Researcher: A loop tyrosine marks this site on flavodoxin from Bullifex, and a 63-residue helical minibinder is modelled against it.

The target sequence is MKDLIVFASKHHGNTRKLVQAIKANIESVDIVDASITQYLDLSKYDRICFASGICYGQYYPEIISFIENNSLEGHSVLLMHSAGSPKEAQCERVKKLIALKGGNFVKVFCCKGFDTYGPFKLIGGISKNHPNNDDIAKAIAFFRG

The starting binder is GRRLRRRLRRLVRRFVDKYAEDNPDIPPEQFTEAVIQYYIDALVEQIEEDPSSREKVEAYLAQ

Predicted complex (target, then binder):
Amino acid sequence: MKDLIVFASKHHGNTRKLVQAIKANIESVDIVDASITQYLDLSKYDRICFASGICYGQYYPEIISFIENNSLEGHSVLLMHSAGSPKEAQCERVKKLIALKGGNFVKVFCCKGFDTYGPFKLIGGISKNHPNNDDIAKAIAFFRG
Amino acid sequence: GRRLRRRLRRLVRRFVDKYAEDNPDIPPEQFTEAVIQYYIDALVEQIEEDPSSREKVEAYLAQ
């Protein structure tokens, strides 16, 4: 069985960097950009990982919309996000939506990402140099586990 | 302290209000007090760790 990562990445490409590193290190994974693809036959996948940045406390609308547009029945679901000041609780709305769509939430990973959005732009951003190699290694380990 | 956090709160609220105005499809109840507090806490932490960030914030607030 194959794994799927559905991602949305904006601004500095923080989430794309994590997802591409996972793809490069794990053979049986497909990646899909939610900004391009909103409908997909999920029947050939075992696990689905939704990966996003955070904008004003929420996963990006493209991720929310993808979940709304598909049934997750029969799938284990992983969540992953990057933010200037990451908190696991930022995934709570998405967790509820996953359950509503029949998915089985398993675990969440989050890490710092360079964030110049909104109020952070006033100081030139926060979490410069993130995601770093340690963050990437942890994301790969999270996905393998 | 308390005065800095109050000034930052007004600033952060303006950013959130602008974003909500620009994105009417997002339910307004998603812009909770927790979202405001998250940005305040993150900014205060950065200001405390980095004098350059403190100077930038103080200069902006003085305008």

Modeller: That tyrosine is the target's Y56, near a hydrophobic stretch comprising P119, F120, L122 and I123. All structures and outcomes here are computed, with the modelled interface as the basis for judgment, and none is measured.

Researcher: With the starting binder as the baseline, what about Y39I with S53V? In helix 2, Y39 hydrogen-bonds to the backbone of target Y56 and touches Y56, P119 and F120. In helix 3, S53 meets target I123.

Modeller: This mutant is expected to be a much weaker binder. V53 keeps I123, but I39 loses the hydrogen bond and P119, and binder F15 leaves target K121. Isoleucine may lack the reach, though neither swap is isolated.

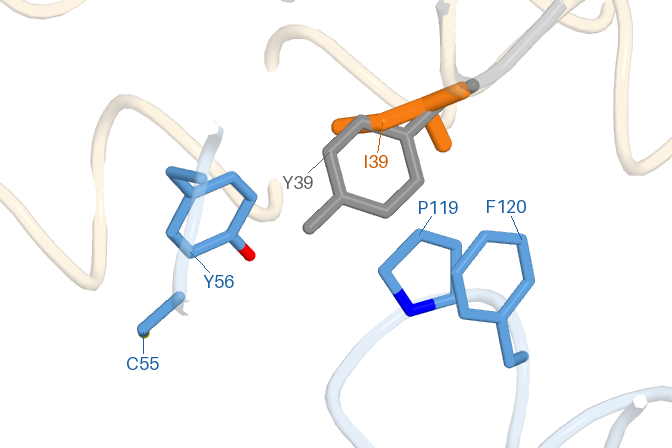
Y39I beside target Y56, P119 and F120, with the old side chain gray, the new one orange and target residues blue. In every panel, a dashed line is a polar contact in that particular model; only those that persist from model to model count as bonds in the text.

Researcher: And V16S with L43A? V16, in helix 1, touches target Y56, while L43, in helix 2, covers F120 and I123.

Modeller: The pair is predicted to destabilize the complex severely, leaving no reliable placement for the binder. Both swaps remove hydrophobic surface, a plausible cause.

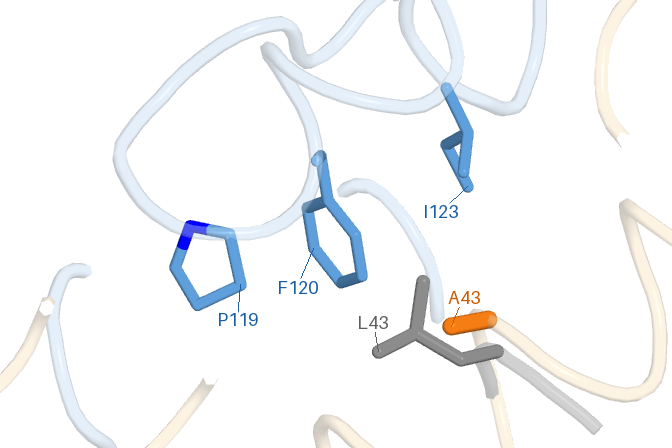
L43A near target P119, F120 and I123.

Researcher: What does S53L do alone, at that contact with target I123?

Modeller: Predicted affinity holds steady. Leucine still meets I123, and binder L43 gains target P119 while binder K56 loses I123, perhaps an even trade.

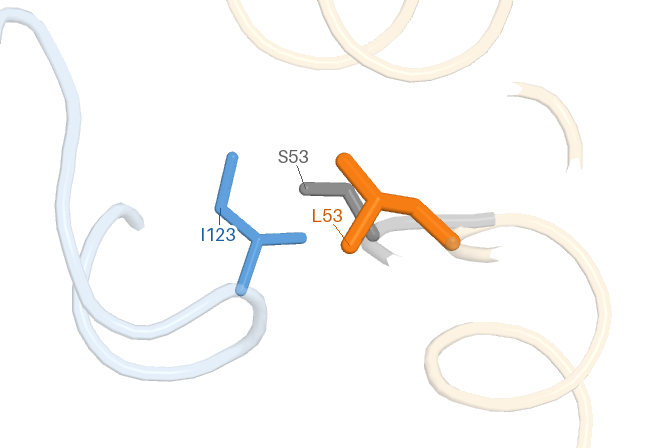
S53L beside target I123.

Researcher: How about D25E, in a binder loop with no lasting target contact?

Modeller: It is expected to leave affinity unchanged. Glutamate keeps the charge and also stays clear of the target.

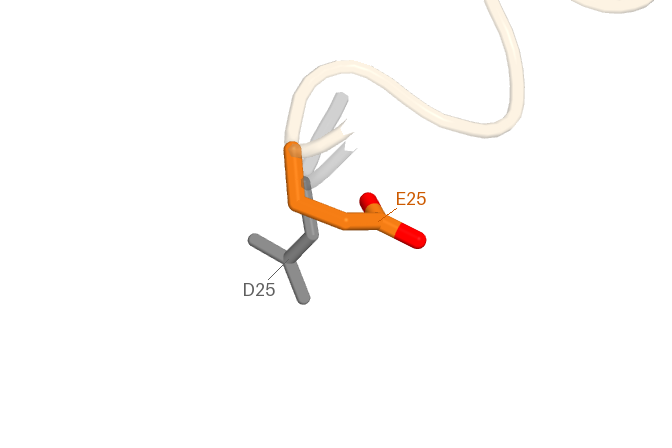
D25E, with no target residue close enough to draw.

Researcher: Suppose F15V joins Y39G. F15, in helix 1, lies against target G118, P119, K121 and L122, while Y39 spans Y56, P119 and F120.

Modeller: Together they are predicted to impair binding greatly, and no dependable arrangement emerges. Losing both rings probably hollows out the interface, and glycine may also loosen helix 2.

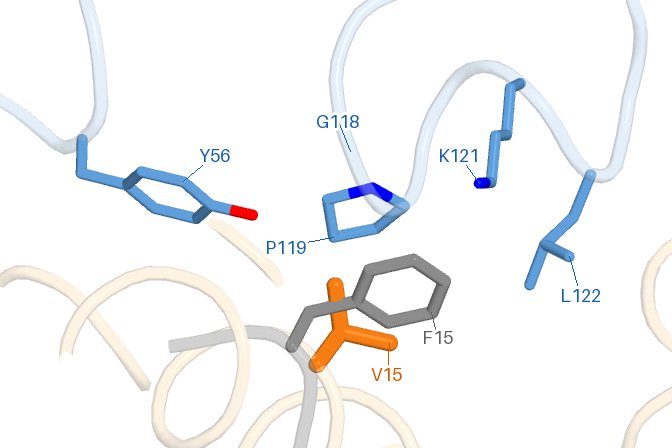
F15V, laid onto the earlier design's pose, near target Y56, G118, P119 and L122.

Researcher: What of V35L with Y38S, both in helix 2? V35 touches target Y56, and Y38 hydrogen-bonds to the S85 backbone and meets K87 and F120.

Modeller: The complex is predicted to be about as stable. L35 keeps Y56, while S38 disengages and binder F15 loses K121. Binder L43 and V57 pick up target P119 and I123 respectively, which may compensate.

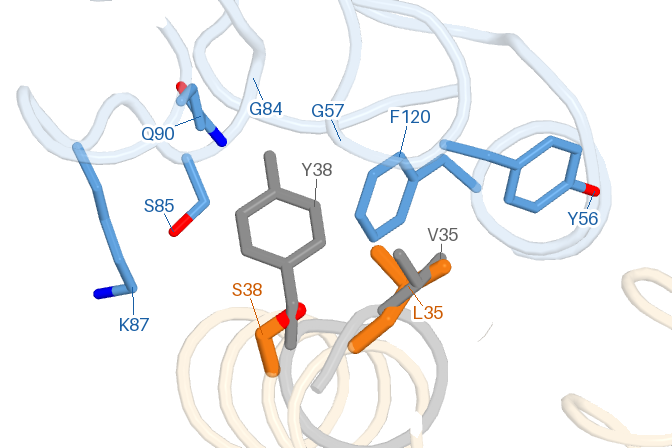
Y38S and V35L near target Y56, S85, K87 and F120.

Researcher: And Y19F with V35Y? Y19, in helix 1, rests on target C55 and Y56, and V35 shares Y56.

Modeller: These swaps are expected to reduce affinity. F19 trades C55 for Y117, and Y35 reaches G57 as well as Y56. The extra ring may crowd that target loop.

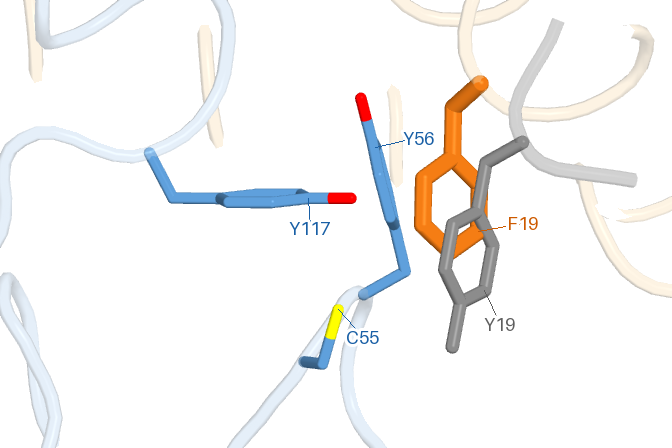
Y19F near target C55, Y56 and Y117.

Researcher: What about F31W with Y39L? F31, in helix 2, only grazes target Y56, whereas Y39 bonds to its backbone and touches P119 and F120.

Modeller: A weaker binder is expected, although binder V57 gains target I123. W31 remains marginal, and L39 loses the hydrogen bond and P119. That echoes isoleucine, suggesting these branched side chains fit poorly here.

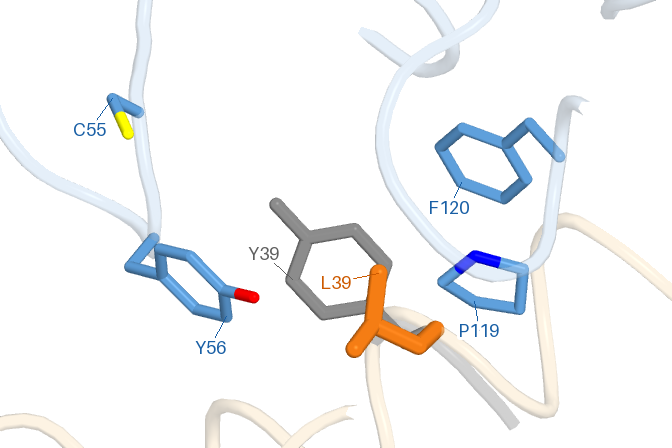
Y39L beside target Y56, P119 and F120.

Researcher: How does P27L fare? This binder loop proline makes no regular target contact.

Modeller: It is predicted to improve binding and becomes the baseline. L27 reaches target Q58, while binder I26 gains P61 and a backbone hydrogen bond to R93. Removing the rigid proline may let the loop settle onto the target.

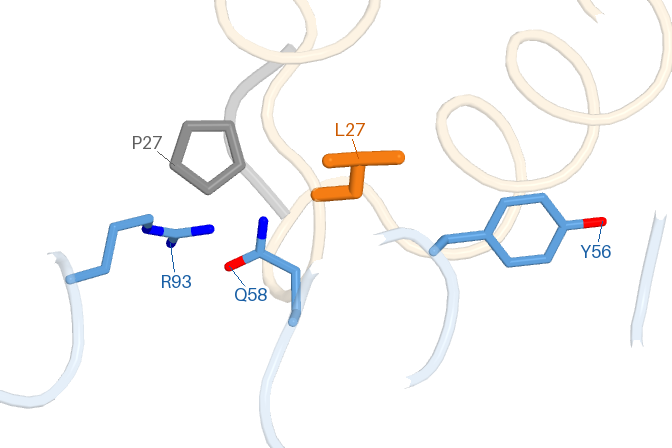
P27L near target Y56, Q58 and R93, with the old binder laid onto the new pose.

Researcher: On that baseline, what about Y19R with L43M? Y19 touches target C55 and Y56, and L43 touches F120 and I123.

Modeller: This mutant is predicted to destabilize the complex. R19 hydrogen-bonds to Y56 and Y117 but leaves C55, M43 exchanges I123 for P119, and binder I26 loses its hold on P61 and R93. The new bonds apparently cannot offset those losses.

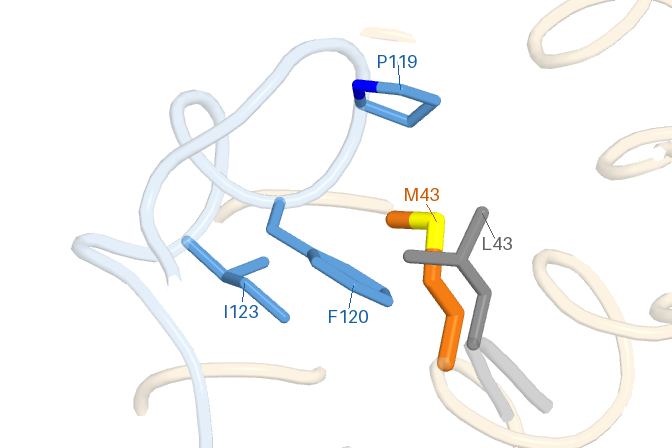
L43M near target P119, F120 and I123.

Researcher: And F15K, where the ring now covers target G118, P119 and L122?

Modeller: Little change in affinity is expected. Lysine retains only P119, perhaps through its hydrocarbon stem. The contacts don't explain why the loss costs so little.

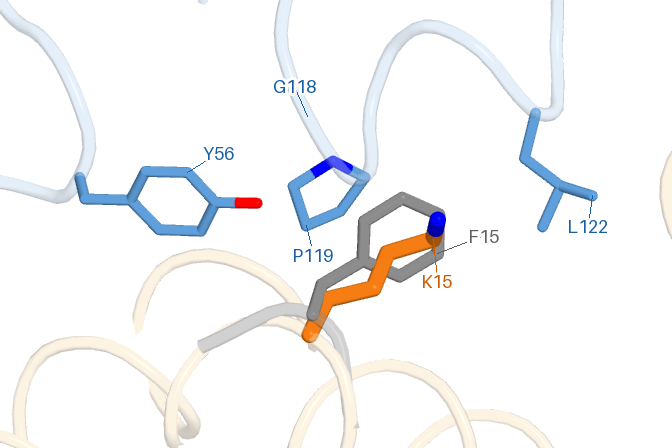
F15K near target G118, P119 and L122.

Researcher: What happens with L11K and V35L? L11, in helix 1, meets target L122, and V35 meets Y56.

Modeller: They are predicted to impair binding. L35 keeps Y56, but K11 disengages, binder V16 loses Y56, Y19 loses C55, and Y39 loses its hydrogen bond. Since V35L appeared in an earlier neutral pair, replacing a hydrophobic contact with lysine is the likelier cause.

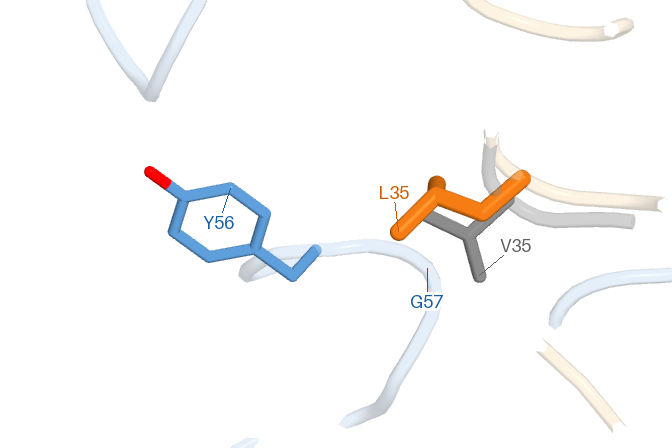
V35L beside target Y56 and G57.

Researcher: How about Y19F with F31Y? Y19 lies on target C55 and Y56, and F31 now touches R93.

Modeller: This pair is expected to enhance affinity and is carried forward. Both rings keep their partners, while binder Y39 loses its hydrogen bond and L43 loses I123, so the contacts don't explain the gain. Y19F's earlier showing may reflect its pairing with V35Y.

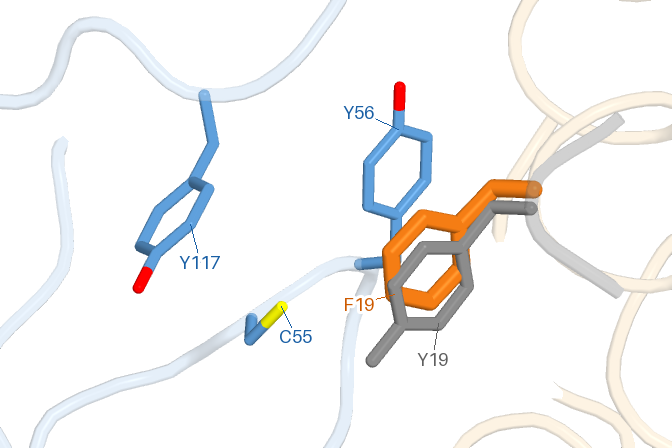
Y19F alongside target C55, Y56 and Y117.

Researcher: And P28E with Y39M? Loop residue P28 touches target R93, and Y39 still spans Y56, P119 and F120.

Modeller: Predicted binding stays comparable, so the baseline stands. E28 leaves R93, but M39 keeps tyrosine's partners, probably because it is long and flexible. Binder L43 gains P119 and I123, while F15 loses K121 and Y38 loses K87.

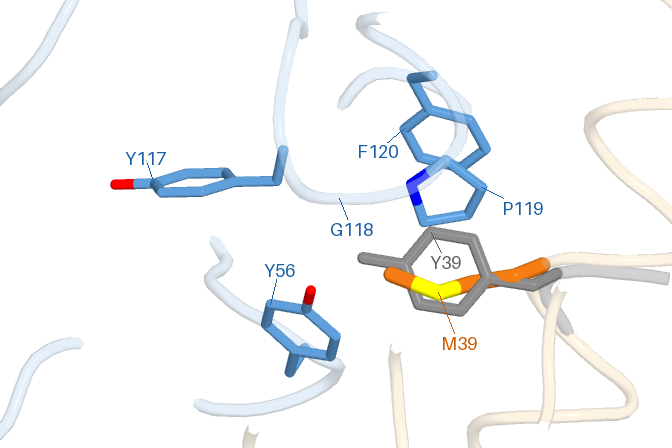
Y39M among target Y56, P119 and F120.

Researcher: What about T32K, at a helix 2 position without a consistent target partner?

Modeller: It is expected to make no difference to affinity. Lysine finds no partner either.

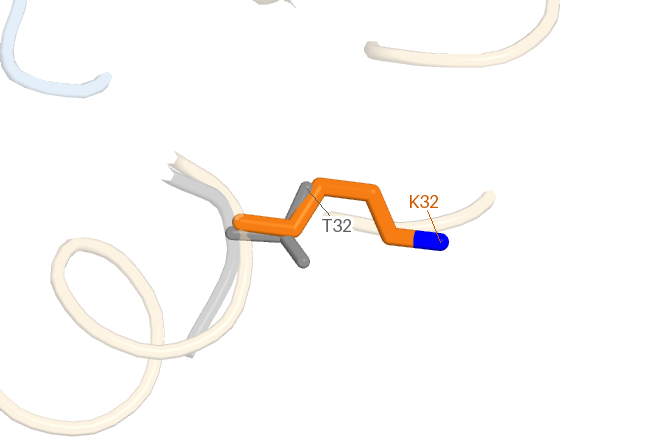
T32K, with no target residue near enough to show.

Researcher: Does E48K matter? That helix 2 glutamate also stays off the target.

Modeller: The predicted complex is about equally stable, presumably because the reversed charge remains outside the interface.

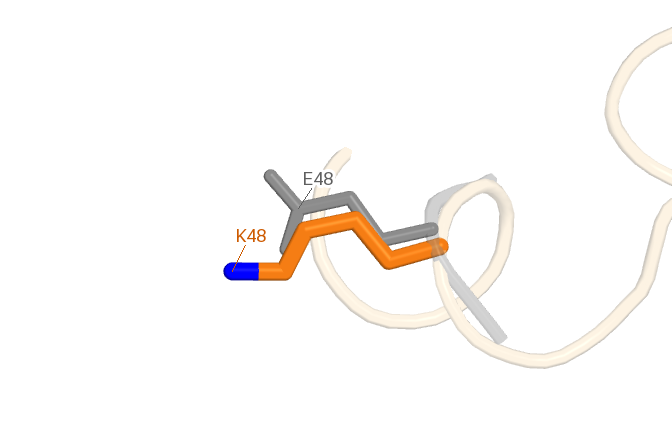
E48K, with no target residue within drawing range.

Researcher: What of I26L with Y39F? I26 touches target P61 and bonds to R93 through its own backbone, while Y39 meets Y56, P119 and F120.

Modeller: An equally strong binder is expected. Both replacements keep those contacts, suggesting tyrosine's hydroxyl is dispensable on this baseline. L26 takes over target Q58 from L27 and binder L43 gains P119, while F15 loses K121 and Y38 loses K87.

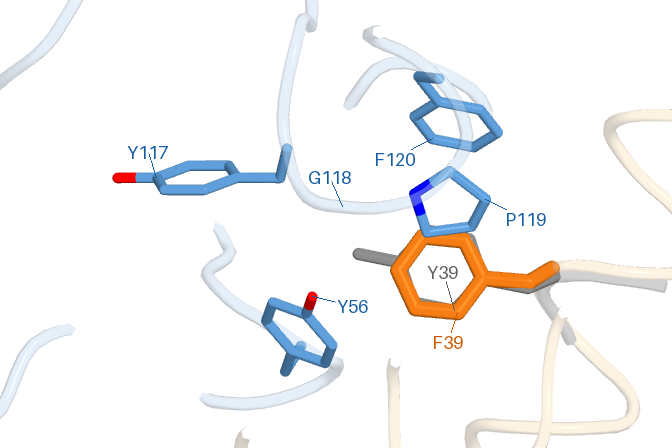
Y39F among target Y56, P119 and F120.

Researcher: And V12A with V57L? V12, in helix 1, touches target P119, and V57, in helix 3, only brushes I123.

Modeller: The mutant is predicted to stabilize the complex and becomes the baseline. A12 withdraws, binder L43 gains P119, and L57 settles against I123. Leucine's reach may help, possibly with room freed by alanine, but neither swap is isolated.

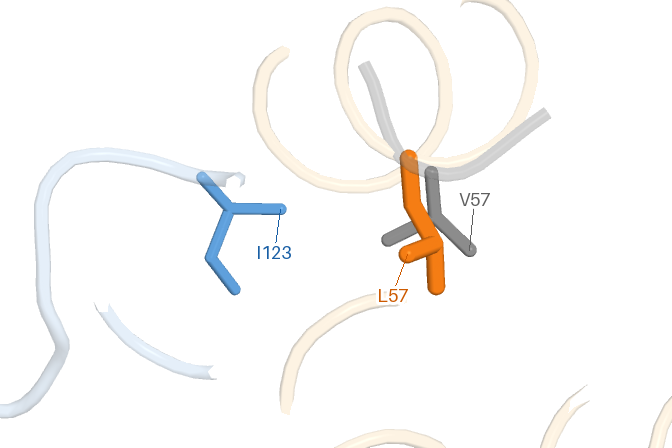
V57L beside target I123.

Researcher: Which design comes out best overall?

Modeller: The one carrying V12A, Y19F, P27L, F31Y and V57L. It has a confidently modelled interface and is expected to be a much stronger binder than the start.

Its sequence is GRRLRRRLRRLARRFVDKFAEDNPDILPEQYTEAVIQYYIDALVEQIEEDPSSREKLEAYLAQ

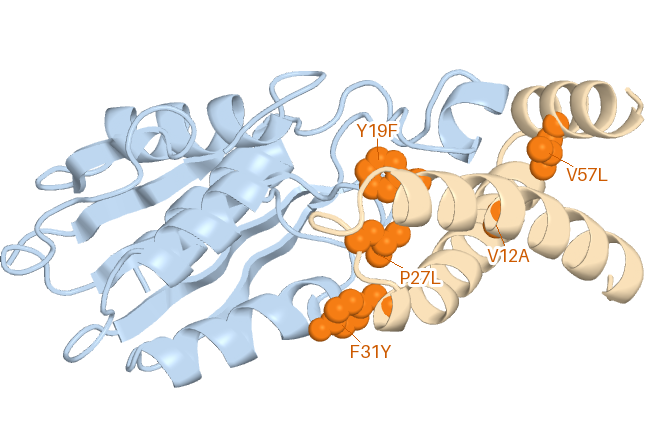
The final complex, with the target pale blue, the binder pale orange and side chains that differ from the start as orange spheres.

Researcher: So what does this target want from a binder?

Modeller: The predictions favor hydrophobic cover for target Y56, supplied by binder V16, F19, V35 and Y39. Position 39 bridges to target P119 and F120, where tyrosine, phenylalanine and methionine all serve. They also favor leucines at binder positions 11, 43 and 57, facing target L122, F120 and I123 respectively. In the binder loop, they favor leucine at 27 against target Q58, with isoleucine or leucine at 26 meeting P61 and bonding through its backbone to R93. Binder Y31 also lies against that arginine.

The modelled results argue against isoleucine, leucine or glycine at binder position 39, shrinking 16 and 43 together, a bulky ring at 35, and positive charge at 11 or 19, though all these warnings come from paired swaps. Binder positions 15 and 38 appear more forgiving than their contacts suggest, and the swaps at 25, 32 and 48 make little predicted difference.